User: The target is a carrier domain-containing protein from Micromonosporaceae, possibly just one domain of it: MSDQVMALAVARVWREVLGMHHAGPHDGFFDLGGDSLVATKLVARLRKELGIQVSLLTIFENPTIAELVDELQVLDELESDAHA

The starting binder is a nanobody: QVQLQESGGGLVQAGGSLRLTCALSERISGISTLGWFRQPPGKEREFVASLHVTFGTTHYTDSVKGRFTISRDNAENTLYLQMNSLKTEDTAVYYCAAIPKRSGRIDRRYAYWGQGTQVTVSS

Modelled complex:
């Protein structure tokens, strides 16, 4: 998945889970009213709809769209490098 | 390991313009955020501007808003700082810097730094 496609898809799901369609890439998930339950929904949707393997801890450590996308792009890069 | 090299500094009169360039040794794909900092004479290094690579969002310190523009060239691994309406207070050594993309719980901080380029604004 290209970096731009991933970024758009992650941002869409992130905003939908919070119901915050105008959230910017640097707005905080928990500052906008997210909690552990909503974060669990985010994880579930990222796994199911996008095939992105993330943990709840990943959401807590990367509470903005930009931080989360940066982290997931690193993980995707490492998986691609394993493809000799 | 990303190496950064600034250029474009010099002597300019107040009200003038100058464009700083930062060349990166490797692809920007491993970089989260690019930034410019400056160190005025006798003062600590201070933030000037930043650009998030994926989202293109920019941030500026208040004293440069409307006068400075951070940008990059996707094809050339190059970061720019366009400095207009320069003031004597802008006199400093300017540094480009980068925050790498991170994995796990690593602190988000500028880990790669250039050597700096001198900007001197005369009245």
């Amino acid at each position: 998945m290209s970096d731009q496609v991933m970024a758009l898809a992650v941002a869409r799901v992130w905003r939908e889970v919070l119901g915050m369609h105008h959230a910017g890439p640097h707005d905080g998930f928990f500052d906008l009213g997210g909690d552990s339950l909503v974060a669990t929904k985010l994880v579930a949707r990222l796994r199911k709809e996008l095939g992105i393997q993330v943990s709840l801890l990943t959401i807590f450590e990367n509470p903005t769209i930009a931080e989360l996308v940066d982290e997931l792009q690193v993980l995707d890069e490492l998986e691609s490098d394993a493809h000799a | 390991q990303v190496q950064l090299q600034e250029s474009g500094g010099g002597l300019v009169q107040a009200g003038g313009s100058l464009r700083l360039t930062c060349a990166l040794s490797e692809r920007i794909s491993g970089i989260s955020t690019l930034g410019w900092f400056r160190q005025p004479p006798g003062k600590e290094r201070e933030f000037v501007a930043s650009l998030h690579v994926t989202f293109g969002t920019t941030h500026y310190t208040d004293s440069v808003k409307g006068r400075f523009t951070i940008s990059r060239d996707n094809a050339e691994n190059t970061l720019y700082l366009q400095m207009n309406s320069l003031k004597t207070e802008d006199t400093a050594v300017y540094y480009c810097a980068a925050i790498p993309k991170r994995s796990g719980r690593i602190d988000r901080r500028y880990a790669y730094w250039g050597q700096g380029t001198q900007v001197t604004v005369s009245s």

Where do they meet?

Reply: On an acidic, mostly helical face of the target. The binder's CDR2 covers a patch formed by target Ala7, Pro25, His26, Ile65, Ala66 and Val69. Its CDR3 brings lysine and arginines to target Asp3, Glu61 and Glu67, and its CDR1 reaches target Asp70. Numbering is sequential along each chain, not by an antibody scheme. All structures and binding effects here are computed, not measured, and may be mistaken.

User: Tell me what mutating the binder's phenylalanine 55 to proline and glycine 104 to valine does to affinity for the target.

Reply: It lowers predicted affinity sharply, leaving no reliable pose. Phe55 in CDR2 covers the target's nonpolar patch, and the backbone of Gly104 in CDR3 hydrogen-bonds to target Glu71. Proline offers less surface, and both replacements restrict the backbone, so either could be responsible.

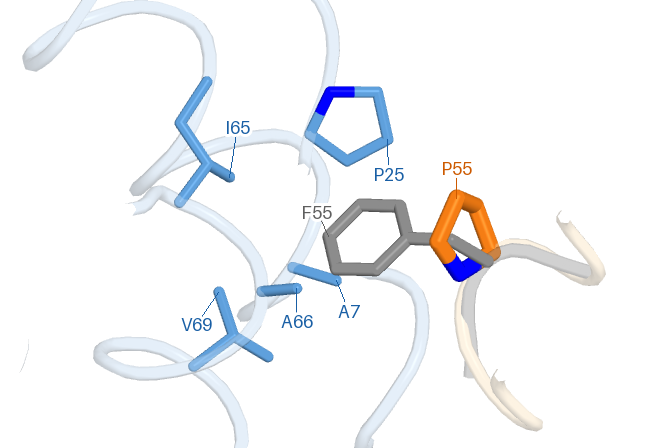
Phenylalanine 55 to proline, overlaid on the earlier pose near target Ala7, Pro25, Ile65, Ala66 and Val69, with the old side chain gray, the new one orange and target residues blue. Dashes in these pictures mark polar contacts in a single prediction; the text counts only contacts that most of the models share.

User: Predict the consequence of histidine 52 to leucine and arginine 102 to lysine for target engagement.

Reply: Probably far weaker engagement than the starting design, with no trustworthy pose. His52 in CDR2 rests against target His26 and Ala66 and hydrogen-bonds to Asp70, a bond leucine's side chain cannot make. Arg102 in CDR3 bonds to target Asn62 and the Glu61 backbone, which the shorter lysine might miss.

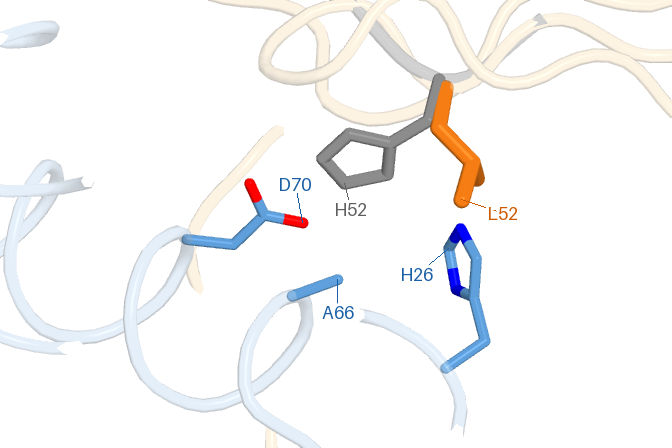
Histidine 52 to leucine, overlaid on the earlier pose beside target His26, Ala66 and Asp70.

User: Should serine 32 to glycine and threonine 57 to isoleucine go into the affinity-maturation round?

Reply: No; they are predicted to undermine binding severely, and the pose becomes uncertain. Ser32 in CDR1 hydrogen-bonds to target Asp70, while Thr57 in CDR2 lies against target His26 and bonds to it. Both mutations remove a hydroxyl, a plausible cause.

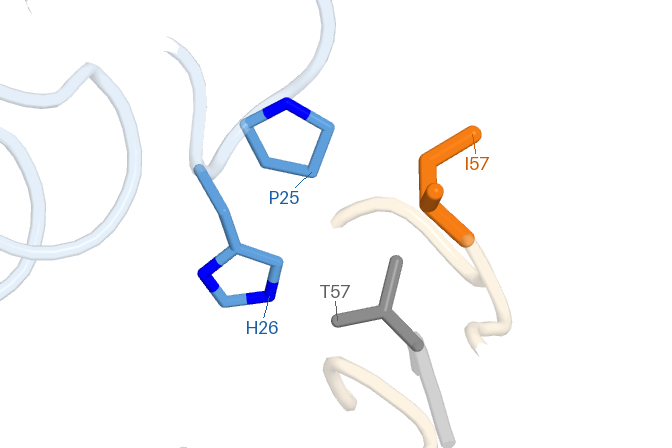
Threonine 57 to isoleucine, with target Pro25 and His26.

User: What do serine 29 to arginine and isoleucine 106 to threonine do to affinity?

Reply: They raise predicted affinity, making this mutant the best design so far. Ser29 in CDR1 has no stable contact, whereas arginine brushes target Asp3 and Glu77, where its positive charge may help. Position 106 in CDR3 makes no lasting contact either way, and the binder's Arg108 loses a bond to the target's Glu61 backbone. These contacts explain the gain only weakly.

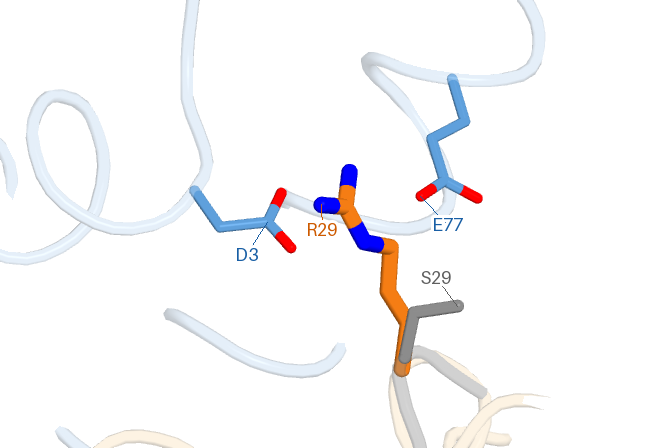
Serine 29 to arginine, with target Asp3 and Glu77.

User: Building on that, what follows for engagement from arginine 102 to lysine and serine 103 to lysine?

Reply: Probably weaker engagement, so neither is kept. In this design both CDR3 residues only graze target Glu71. Lys102 skims Glu71 and Val74, and Lys103 settles against target Leu75. Added contact and charge look favorable, so the contacts don't explain the decline.

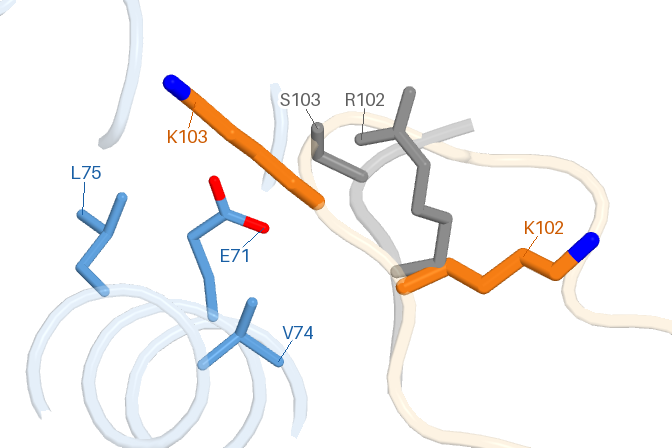
Arginine 102 and serine 103 to lysines, with target Glu71, Val74 and Leu75.

User: Do threonine 57 to valine and lysine 101 to arginine belong in the maturation round?

Reply: No; predicted binding falls far below the best design so far, without a dependable pose. Valine has threonine's shape but lacks the hydroxyl for bonding to target His26. Lys101 in CDR3 lies along target Asp70 and Val74 and bonds to Gln73. Arginine keeps its charge, but the broader tip may fit poorly.

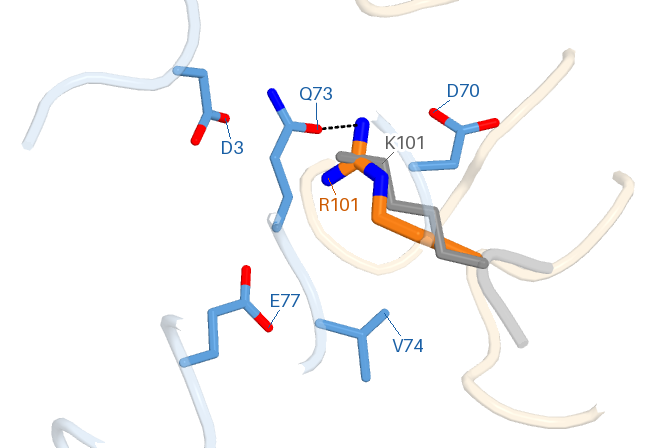
Lysine 101 to arginine, with target Asp3, Asp70, Gln73, Val74 and Glu77.

User: Tell me how isoleucine 28 to leucine and arginine 29 to serine affect affinity.

Reply: They lower predicted affinity and are dropped. Neither residue at CDR1 position 28 holds a target contact, and going back to Ser29 gives up the light touch on target Asp3 and Glu77. That fits a useful charge at 29, though the leucine could also contribute.

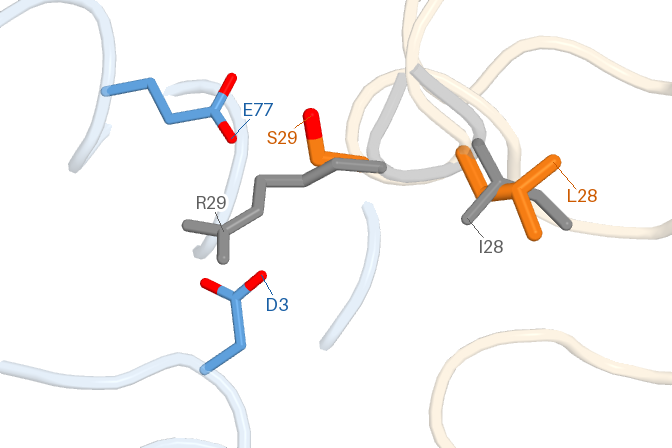
Arginine 29 to serine and isoleucine 28 to leucine, with target Asp3 and Glu77.

User: Predict engagement with arginine 29 to leucine and threonine 54 to isoleucine.

Reply: Probably much weaker, with no convincing pose. Leucine removes the charge near target Asp3 and Glu77. Thr54 in CDR2 sits lightly among target Gln4, Ala7, Val69, Asp70 and Gln73, a partly polar spot that may not suit the larger, greasier isoleucine.

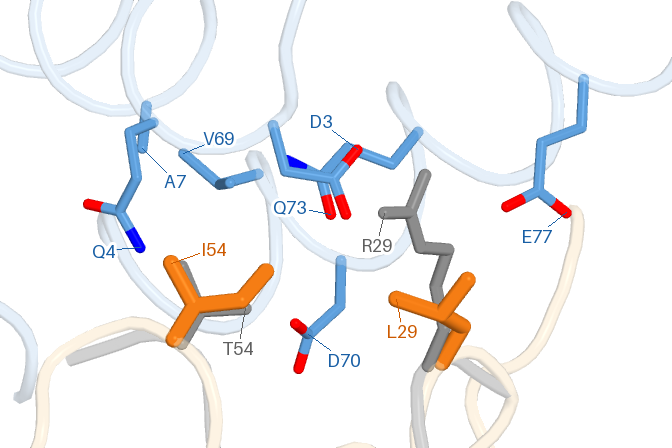
Threonine 54 to isoleucine and arginine 29 to leucine, with target Asp3, Gln4, Ala7, Val69, Asp70, Gln73 and Glu77.

User: Should serine 32 to phenylalanine and threonine 57 to valine go forward?

Reply: No; they seem to undermine modelled binding badly, and no pose is credible. Phenylalanine puts a bulky ring where serine bonds to target Asp70, and valine again removes the hydroxyl facing target His26. Either could be enough.

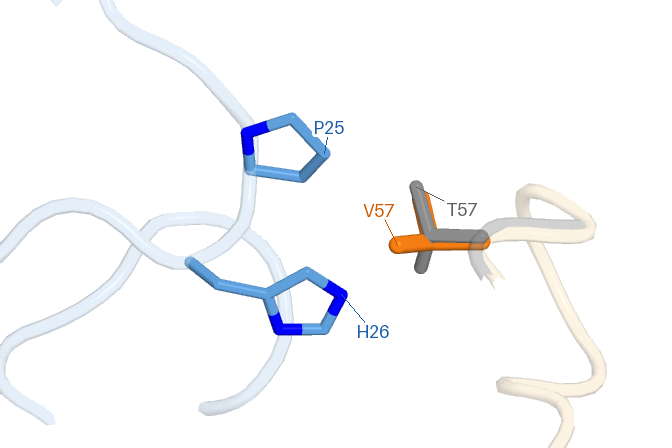
Threonine 57 to valine, overlaid on the earlier pose beside target Pro25 and His26.

User: What happens to affinity with serine 32 to arginine and serine 103 to arginine?

Reply: Predicted affinity drops steeply, and the binder cannot be placed reliably. Ser32 bonds to target Asp70, and Ser103 grazes target Glu71. Arginine could in principle pair with either acid, but position 32 may only have room for something small. Extra positive charge evidently guarantees nothing.

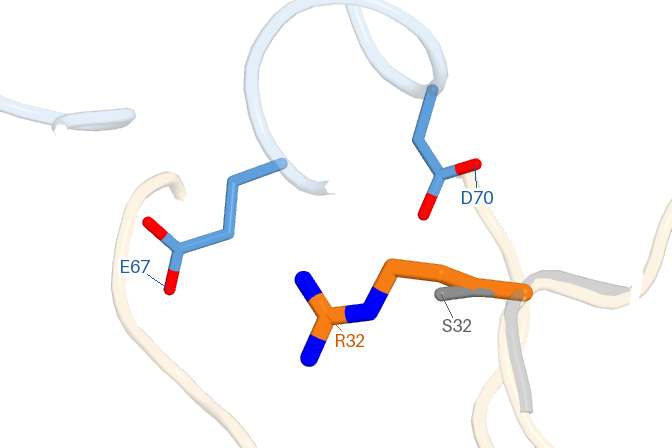
Serine 32 to arginine, overlaid on the earlier pose beside target Glu67 and Asp70.

User: And the consequence for engagement of threonine 57 to aspartate and serine 103 to glutamate?

Reply: Probably far weaker engagement, with the pose unresolved. Aspartate changes both shape and charge against target His26, and glutamate may be repelled by target Glu71. Every replacement of Thr57 so far fares badly, though always alongside another mutation.

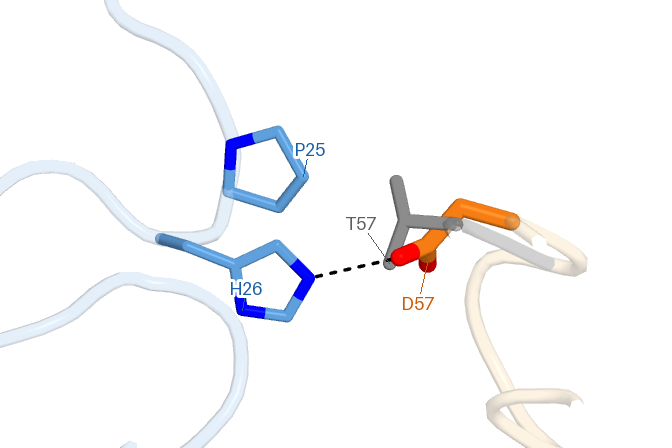
Threonine 57 to aspartate, with target Pro25 and His26.

User: Should phenylalanine 55 to methionine and arginine 105 to asparagine enter the round?

Reply: Yes; they are predicted to boost binding, and this becomes the best design so far. Met55 keeps target Pro25, Ala66 and Val69 covered while giving up Ala7 and Ile65, and the binder's Thr54 now presses on Val69. In CDR3, Arg105 only leans on target Glu61, whereas Asn105 adds hydrogen bonds to it through backbone and side chain. The flexible methionine, the new bonds or both may account for the gain.

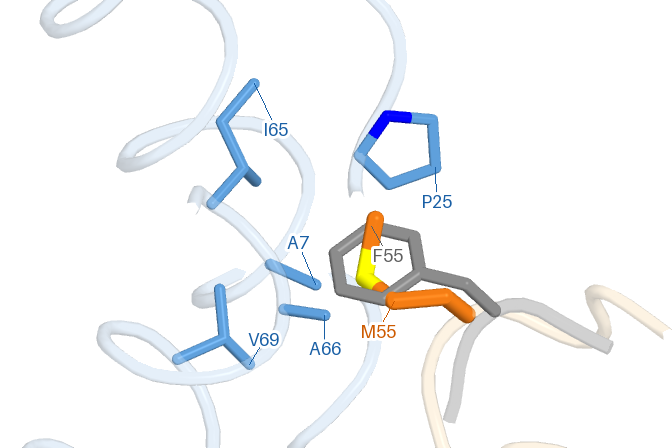
Phenylalanine 55 to methionine, with target Ala7, Pro25, Ile65, Ala66 and Val69.

User: From there, tell me what arginine 29 to glutamine and arginine 108 to lysine do to affinity.

Reply: They lower predicted affinity greatly. Arg29 by now forms a salt bridge with target Glu77, while neutral glutamine merely brushes Asp3. In CDR3, Lys108 retains arginine's bond to target Asn62 and salt bridge to Glu67, and adds a bond to the Glu61 backbone, but no longer lies snugly against Glu67. The lost bridge and the looser fit are both candidate causes.

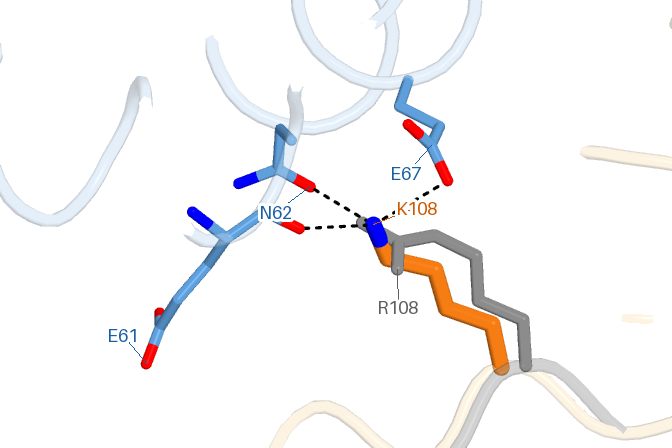
Arginine 108 to lysine, with target Glu61, Asn62 and Glu67.

User: Predict the effect on engagement of asparagine 105 to aspartate and arginine 108 to leucine.

Reply: Probably much weaker engagement, with no firm pose. Aspartate brings a negative charge to where Asn105 bonds with target Glu61. Leucine can neither bridge to target Glu67 nor bond to Asn62 through its side chain. Both make CDR3 less positive against an acidic surface.

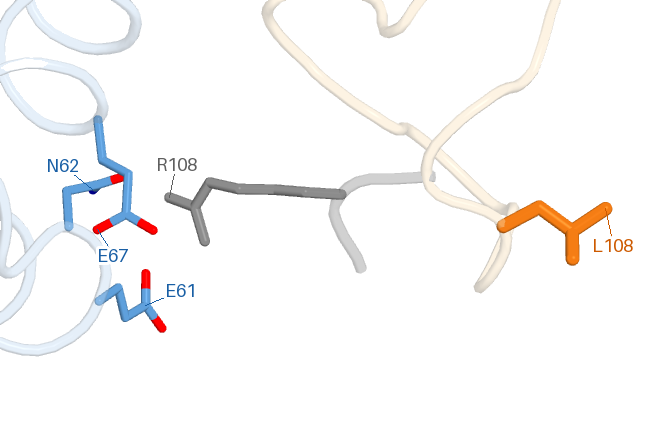
Arginine 108 to leucine, overlaid on the earlier pose beside target Glu61, Asn62 and Glu67.

User: Should isoleucine 28 to leucine and alanine 111 to aspartate be included?

Reply: Yes; they seem to boost predicted binding, giving a new best design so far. Neither position 28 nor position 111 in CDR3 steadily touches the target, before or after. Elsewhere, the binder's Arg29 gains a salt bridge to target Asp3, and Thr106 replaces Asn105 in nestling against target Glu61. The effect may be indirect, through loop shape.

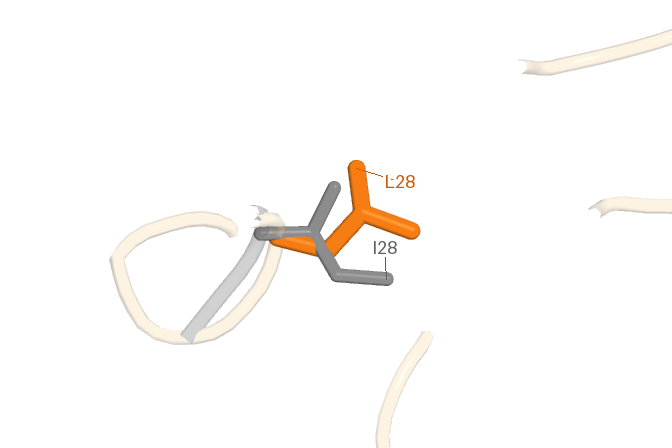
Isoleucine 28 to leucine, with no target residue close enough to draw.

User: On this background, what do arginine 102 to lysine and serine 103 to lysine do to affinity?

Reply: They raise predicted affinity, and both are kept. Position 102 grazes target Glu71 and Val74 either way. Lys103 trades serine's hydrogen bond to Glu71 for contact with target Leu75 and Leu78, presumably through its long hydrocarbon stem. Meanwhile the binder's Met55 loses a contact with target Ile65, and Lys101 one with Val74. This same pair scores worse on an earlier background, where Lys103 reaches Leu75 but not Leu78, so its value seems to depend on the surrounding loops.

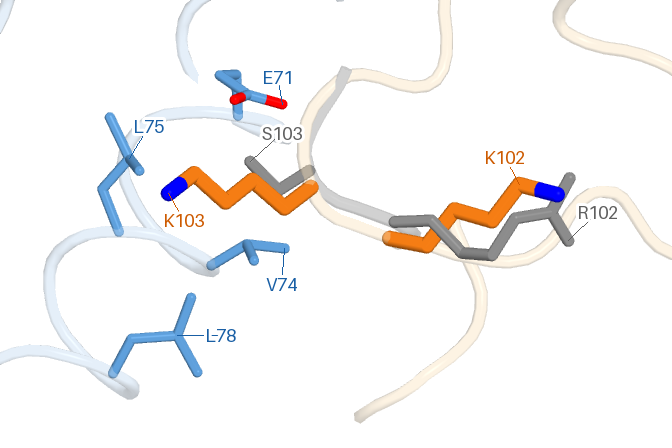
Arginine 102 and serine 103 to lysines, with target Glu71, Val74, Leu75 and Leu78.

User: Which design is best overall?

Reply: That last mutant: QVQLQESGGGLVQAGGSLRLTCALSERLRGISTLGWFRQPPGKEREFVASLHVTMGTTHYTDSVKGRFTISRDNAENTLYLQMNSLKTEDTAVYYCAAIPKKKGNTDRRYDYWGQGTQVTVSS

It differs from the start by Leu28, Arg29, Met55, Lys102, Lys103, Asn105, Thr106 and Asp111. It is predicted to bind far better, and its modelled interface is confident.

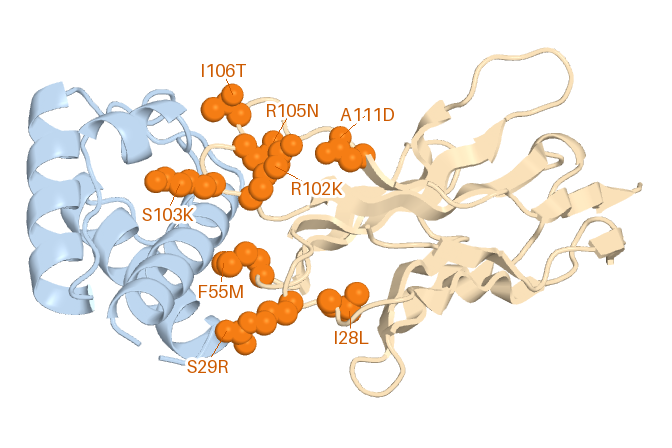
The final complex, with the target pale blue, the binder pale orange and side chains that differ from the start as orange spheres.

User: What does this target want from a binder?

Reply: The predictions favor well-placed positive charges: Arg29 at target Glu77, Lys101 at Asp3, Asp70 and Gln73, and Arg108 at Glu67 and Asn62. They favor compact hydrogen-bonding residues in the middle, with Ser32 and His52 at target Asp70, Thr54 at Gln73 and Thr57 at His26. Nonpolar contact comes from Met55 on target Pro25 and Ala66 and, given the right surroundings, Lys103 on Leu75 and Leu78. Gly104 offers its backbone to target Glu71, and Thr106 rests on Glu61.

They disfavor replacing Ser32, His52, Thr54 or Thr57, removing the charge at 29 or 108, putting proline at 55 or valine at 104, and placing acids opposite target Glu61 or Glu71. Even swapping lysine and arginine at 101 or 108 looks risky. Because every mutation comes paired with another, these preferences for individual positions remain inferences.